# Fitting a nanobody to a PqqD family protein

An aspartate projects from a helix of the target, a PqqD family protein from Vallitalea, with leucine and phenylalanine side chains close by. The surrounding site spans several helices and the edge of a strand. The binder is a nanobody of 126 residues, numbered sequentially along its chain. Every structure and binding outcome here comes from computation, and none has been measured.

Target sequence: MLITRKMGVIDRFEPEEEEYLLYDSNKNRIKILNKTGAYIWSLIPDNEFINVDDITNELNKKFDTQVGNEKIKEDAKLFVSDLIKGEVVVAREE

Starting nanobody: QVQLQESGGGLVQAGGSLRLSCAASERSLSIDAMGWFRQGPGKEREFAAAIRWDDDSTYYADSVKGRFTISRDNDKNTVYLQMNSLKPDDTAVYYCAASSGWFKPDISNPDDVRYWGQGTQVTVSS

A model of the two together, with the target as the first chain:
Amino acid sequence: MLITRKMGVIDRFEPEEEEYLLYDSNKNRIKILNKTGAYIWSLIPDNEFINVDDITNELNKKFDTQVGNEKIKEDAKLFVSDLIKGEVVVAREE
Amino acid sequence: QVQLQESGGGLVQAGGSLRLSCAASERSLSIDAMGWFRQGPGKEREFAAAIRWDDDSTYYADSVKGRFTISRDNDKNTVYLQMNSLKPDDTAVYYCAASSGWFKPDISNPDDVRYWGQGTQVTVSS
């Protein structure tokens, strides 16, 4: 599965909280990504598609000592699914 | 898959106290906050209290502020709800809830809850 940021989503990083504010101008909605969500969001480009497996690999590097590899893989799939449901990314087949 | 297990419900007289516990079966990046909702007879499920996993910030519904205290034990993936000065209106099924780990959830909105417990009955007699 390949993903990219949805067109029309504007972001702003809040350094002290390590959070992103996401604004979808098409829906006039604001969502706040917490520290974990902000990290995942930072891996997703707006000008090309990336493979979800690359996101899983980066999460393993960051969180492996806190959570086991198989659980991180499950969590990455959930996060990507939630981003698609939240209409902040779009997906296509490889 | 995260499972939530509540305990500590029961029957208590008005003015009494109870302590609810909820254990998460595993640590997961999918959880940002844990807490409690409650559903009284003939009522909709309503927010009671929550705690964020990363900074221990606590949140309470106005109806329970000053009487209920939420806390957690990081070593056991467990949250606790200390309920003091209980009133008959506190009678409800109390549901443990765990919210999304990537969006900052509206912790008072049940639509942001990812995992629900099965509920524990609290009954406060007059």

The nanobody begins with its CDR1 loop against the target's Phe63, Val67, Lys71 and Asp75. Its CDR3 loop runs along the target's Lys31 to Asn34 and reaches Glu19, Phe79 and that aspartate, Asp82. Each mutation is made in the working design, the best so far, and judged against it.

## CDR1 and the helix bearing Asp75

Is S28D expected to gain or lose affinity for the target? It is predicted to lose affinity. The binder's Ser28 hydrogen-bonds to the target's Asp75, and with aspartate in its place the complex cannot be modelled reliably. A plausible reason is that a hydroxyl able to donate a hydrogen bond gives way to a carboxylate that repels Asp75.

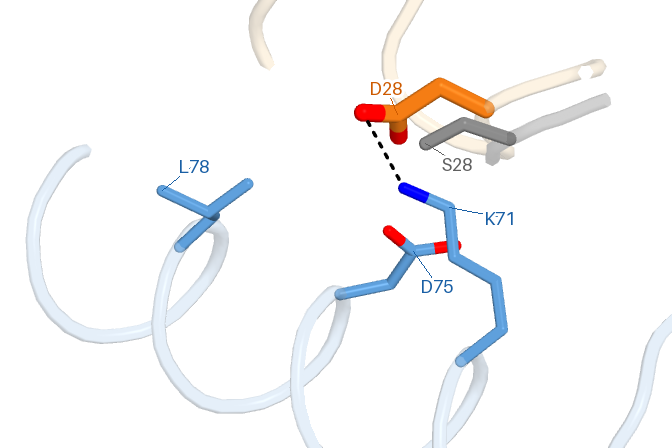
S28D is shown near Lys71, Asp75 and Leu78, with the old side chain gray, the new one orange and the target's residues blue. Dashes in these pictures mark polar contacts in a single prediction; the description keeps to bonds found in a majority of the models.

Would R27W be expected to raise or lower binding? Neither, as predicted binding stays about level. The binder's Arg27 only grazes the target's Gln66, Val67 and Lys71. Tryptophan rests against Val67, and the binder's Trp102 picks up contact with the target's Thr36, but these bring no evident benefit. Arg27 stays.

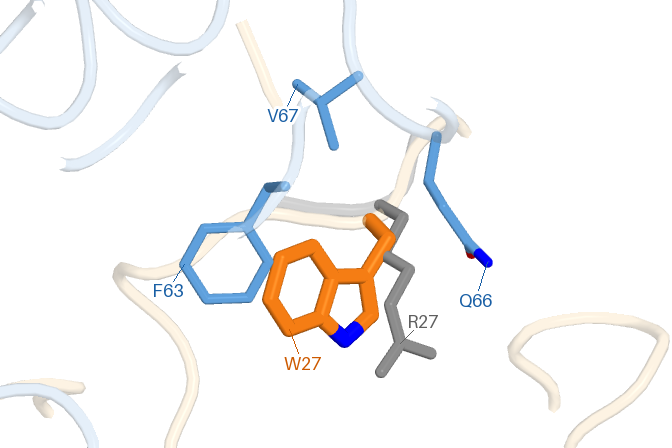
R27W is shown with the target's Phe63, Gln66 and Val67.

Is S28W an improvement over the working design? No, it is a predicted step backward. Once more the serine that bonds to the target's Asp75 is gone, and no dependable binding arrangement emerges. Tryptophan is uncharged, so repulsion cannot explain both results at this position. The common thread seems to be the loss of a small hydroxyl side chain suited to Asp75.

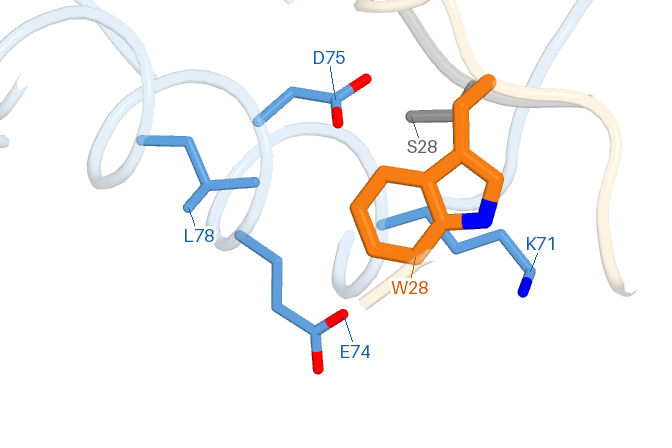
S28W is shown with the target's Lys71, Glu74, Asp75 and Leu78.

## The strand edge and the nonpolar patch

Does K104R hurt or help modelled binding? In the prediction it does neither. The binder's Lys104 forms a salt bridge with the target's Glu19, lies against Ile32 and pairs with the Ile32 backbone through a hydrogen bond. Arginine, also long and positive, preserves the bridge and the Ile32 contacts, which probably explains the tie. The working design keeps lysine.

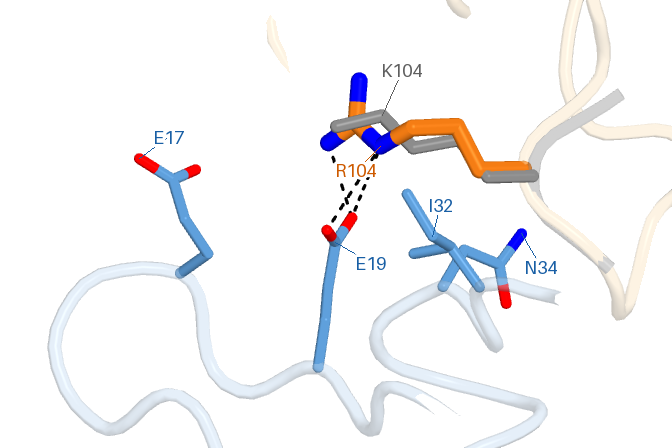
K104R is shown with the target's Glu17, Glu19, Ile32 and Asn34.

What is the net effect of L29K? The prediction is a net loss in binding. The binder's Leu29 nestles against the target's Phe63, Val67 and Asp75, while its backbone hydrogen-bonds to Asp75. The lysine variant yields no trustworthy model of the complex. Even with an aspartate nearby, placing a charge against phenylalanine and valine is likely to be costly.

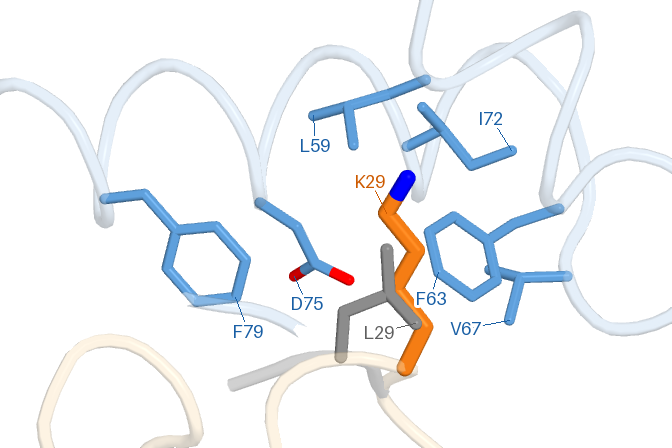
L29K, laid onto the earlier design's pose, is shown with the target's Leu59, Phe63, Val67, Ile72, Asp75 and Phe79.

## CDR3 between Asp82 and the strand

Is computed binding lost with W102T? No, it is predicted to increase. The binder's Trp102 lies against the target's Phe79 and Asp82, hydrogen-bonds to Asp82 and pairs backbone to backbone with Asn34. Threonine keeps all of this and also reaches Leu83. Elsewhere, the binder's Phe103 meets the target's Gly86, and Arg27 gains a hydrogen bond to Gln66. The smaller side chain may let the loop seat more snugly. W102T enters the working design.

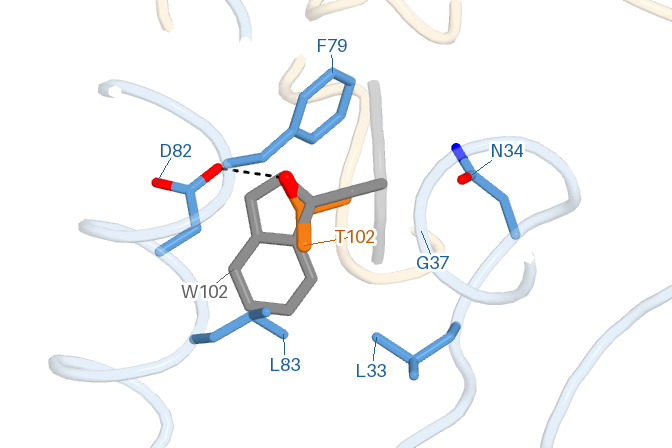
W102T is shown with the target's Leu33, Asn34, Gly37, Phe79, Asp82 and Leu83.

Is S100A predicted to gain or lose affinity? A gain is expected. The binder's Ser100 hydrogen-bonds to the target's Asp82, whereas alanine only brushes it. The bond from the Thr102 side chain to Asp82 also goes, as does the one from Arg27 to Gln66. In exchange, the binder's Ser30 settles against the target's Leu78 and Phe79, and Thr102 touches Gly37. Closer packing appears to outweigh the lost hydrogen bonds, which must compete with water anyway. S100A is carried forward alongside W102T.

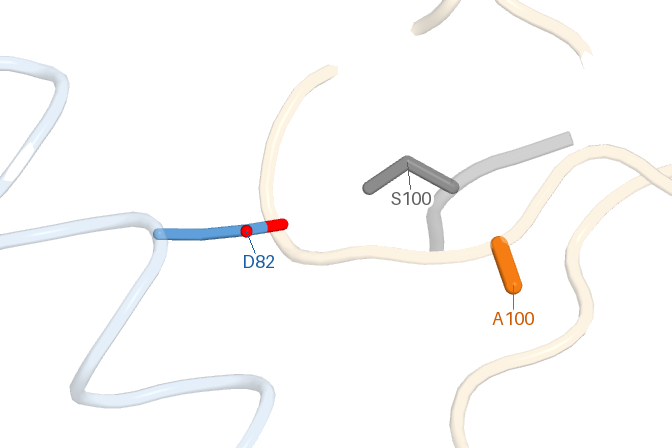
S100A is shown beside the target's Asp82.

Would K104H be expected to raise or lower binding? It is predicted to lower it, and by a wide margin. Histidine still touches the target's Glu19 and Ile32 and retains the backbone pairing with Ile32, but the salt bridge to Glu19 disappears. The binder's Thr102 also loses a hydrogen bond to the backbone of the target's Phe79. Histidine is shorter than lysine and mostly neutral, so this result and the arginine tie together suggest that position 104 needs a positive charge with reach.

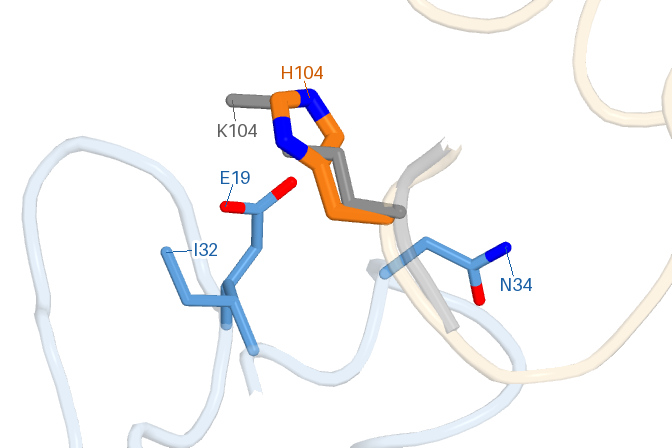
K104H is shown with the target's Glu19, Ile32 and Asn34.

Does T102V improve on the working design? Yes, it is a predicted improvement. Valine has nearly the shape of threonine, with a methyl replacing the hydroxyl. It gives up the hydrogen bond to the target's Phe79 backbone, but adds packing against Leu33 and Phe79 to the contacts with Gly37, Asp82 and Leu83. Its backbone still bonds to Asn34 and Asp82, though the binder's Phe103 slips away from Leu83. This largely nonpolar pocket seems to prefer a wholly nonpolar occupant. The working design now carries Ala100 and Val102.

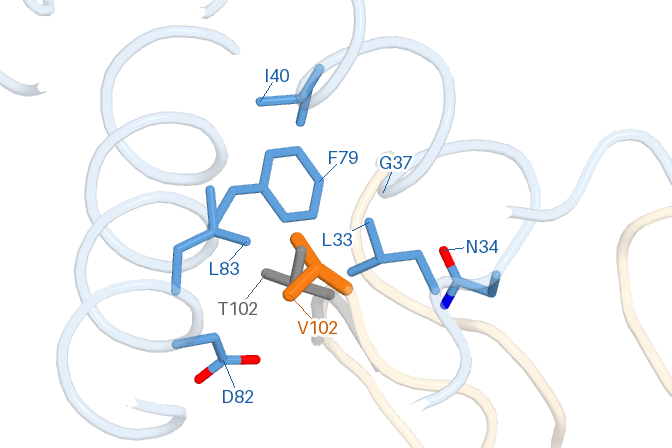
T102V is shown with the target's Leu33, Asn34, Gly37, Ile40, Phe79, Asp82 and Leu83.

## Both loops around Phe79 and its neighbours

Does S30A hurt or help? Neither, according to the model. The binder's Ser30 sits against the target's Leu78 and Phe79, and alanine does the same. The hydroxyl apparently adds little to this contact, and Ser30 remains.

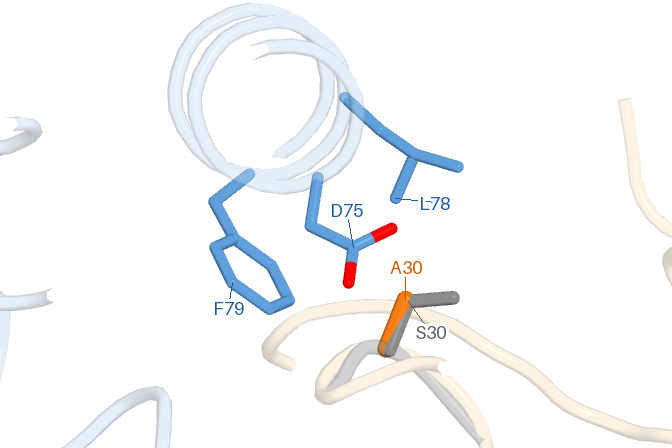
S30A is shown with the target's Asp75, Leu78 and Phe79.

What does G101S do to modelled binding overall? It brings a predicted net loss. Like the binder's Gly101, serine hydrogen-bonds through its backbone to the target's Asn34. The binder's Phe103 regains Leu83, but its Arg114 loses contact with the target's Leu78. These shifts do not clearly explain the decline. Glycine may be needed because it takes so little room or allows backbone angles that other residues resist.

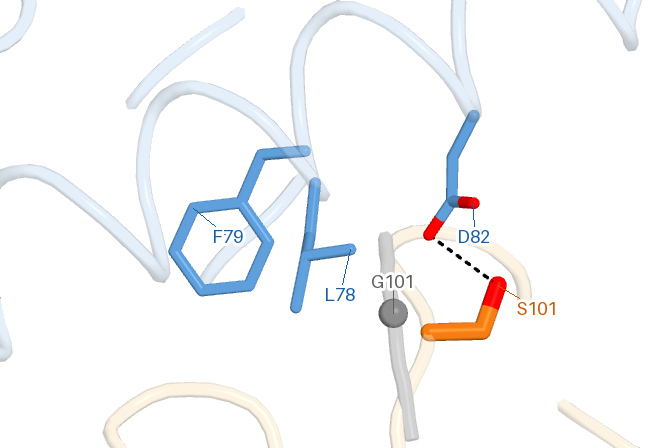
G101S is shown with the target's Leu78, Phe79 and Asp82.

Is computed binding lost with V102I? Yes, predicted binding declines. Isoleucine keeps every contact that the binder's Val102 makes and extends to the target's Ile40, so the contacts alone do not account for the result. Its extra carbon may slightly overfill the pocket, a reading consistent with the earlier gain on trading tryptophan for threonine. Val102 stays.

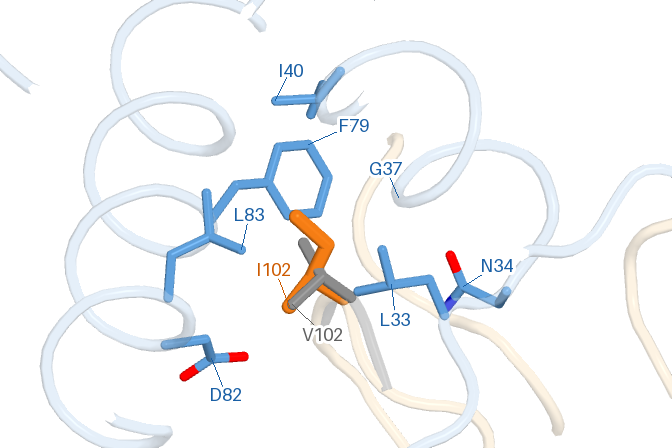
V102I is shown with the target's Leu33, Asn34, Gly37, Ile40, Phe79, Asp82 and Leu83.

Is A100H predicted to gain or lose affinity? It is expected to lose a great deal. Histidine, like alanine, makes only glancing contact with the target's Asp82, but the backbone hydrogen bond from the binder's Val102 to Asp82 breaks. New contacts from the binder's Asp32 to the target's Asn34, and from Phe103 to Leu83 and Val88, do not compensate. The bulky ring probably nudges CDR3 out of its preferred position.

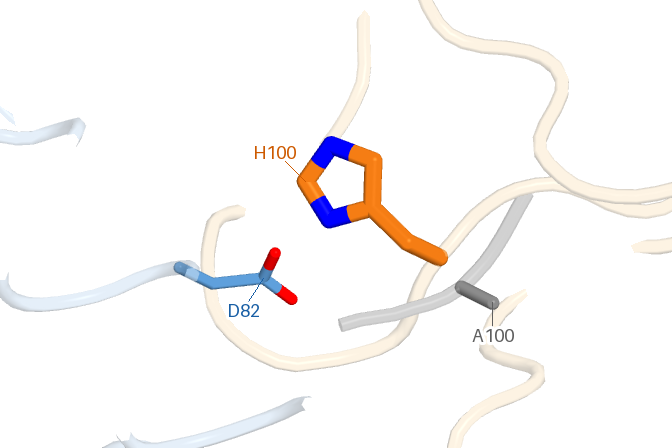
A100H is shown beside the target's Asp82.

Would F103Y be expected to raise or lower binding? It is predicted to leave binding about the same. The binder's Phe103 lies across the target's Lys31, Leu33, Asp82 and Gly86. Tyrosine loses Gly86, keeps the rest and hydrogen-bonds to the Asp82 backbone, while the binder's Leu29 gains contact with the target's Leu59. The shared aromatic ring seems to do the main work, and phenylalanine is retained.

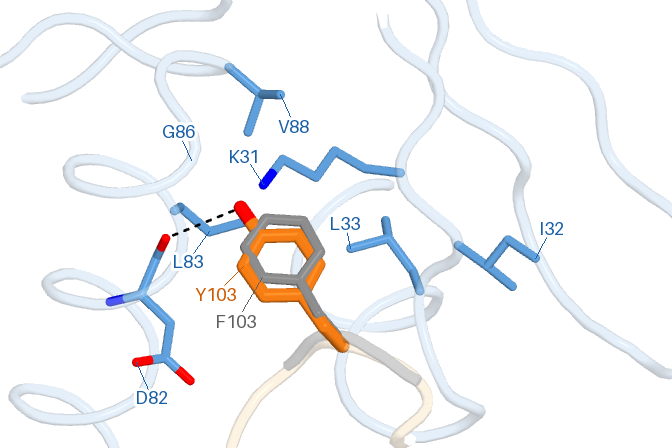
F103Y is shown with the target's Lys31, Ile32, Leu33, Asp82, Leu83, Gly86 and Val88.

Is A100K an improvement on the working design? No, the model makes it a step backward. Where alanine just skims the target's Asp82, lysine forms a salt bridge with Asp75 and lies along Leu78 and Phe79. The binder's Phe103 gains Leu83 and Val88, and its Glu26 no longer sits near the like charge of the target's Glu74. Yet, as with histidine, Val102 loses its backbone bond to Asp82. With alanine also outperforming serine, position 100 appears to suit a minimal nonpolar side chain that leaves the loop undisturbed.

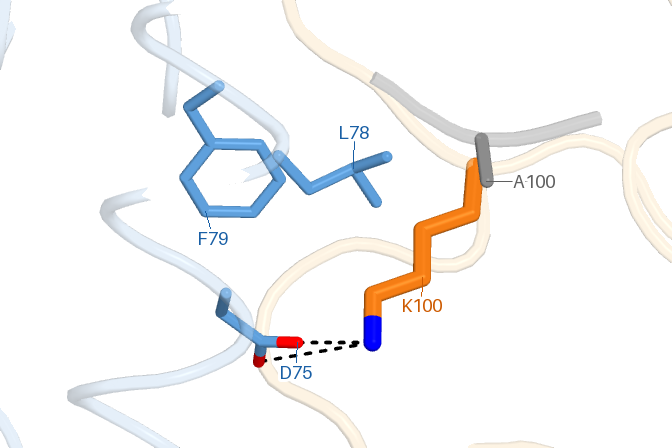
A100K is shown with the target's Asp75, Leu78 and Phe79.

Does G101P hurt or help? It is predicted to hurt badly. The backbone hydrogen bond to the target's Asn34 survives and the binder's Phe103 gains Leu83 and Val88, but Arg52 in CDR2 loses its salt bridge to the target's Glu19. Proline adds bulk and locks the backbone. Since serine also fares worse here, glycine's small size or flexibility probably matters to the shape of the loop.

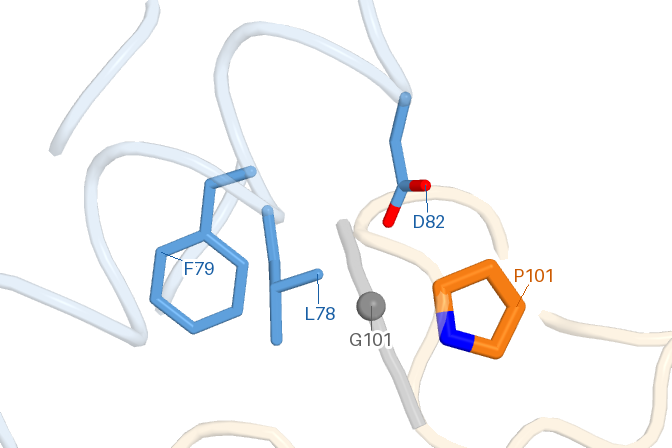
G101P is shown with the target's Leu78, Phe79 and Asp82.

## The whole interface

The best design is S100A+W102V, with valine reached by way of threonine. It is predicted to bind far better than the starting nanobody, and its interface is modelled with confidence.

Final nanobody: QVQLQESGGGLVQAGGSLRLSCAASERSLSIDAMGWFRQGPGKEREFAAAIRWDDDSTYYADSVKGRFTISRDNDKNTVYLQMNSLKPDDTAVYYCAASAGVFKPDISNPDDVRYWGQGTQVTVSS

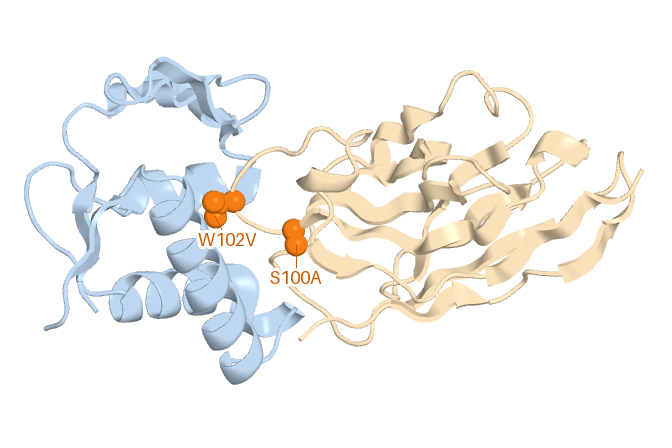
The final complex is shown with the target pale blue, the binder pale orange and the side chains that differ from the start as orange spheres.

In CDR3, the predictions favor a small alanine at 100, glycine at 101 and a compact nonpolar valine at 102, which fits among the target's Leu33, Gly37, Phe79 and Leu83 while its backbone bonds to Asn34 and Asp82. Position 103 accepts phenylalanine or tyrosine, and position 104 wants lysine or arginine for the target's Glu19.

In CDR1, they favor serine at 28 for the target's Asp75 and leucine at 29 for Phe63, Val67 and Phe79. Positions 27 and 30 tolerate the replacements tried. The binder's Glu26, Arg52 and Arg114 form modelled salt bridges to the target's Lys71, Glu19 and Asp82 respectively, although their importance is untested.

The predictions argue against an acidic or bulky residue at 28, a charge at 29, bulk at 100, replacing Gly101, outgrowing valine at 102 and losing the positive charge at 104. On this target they favor a close-fitting CDR3 with its backbone bonds intact over larger side chains that merely add contacts.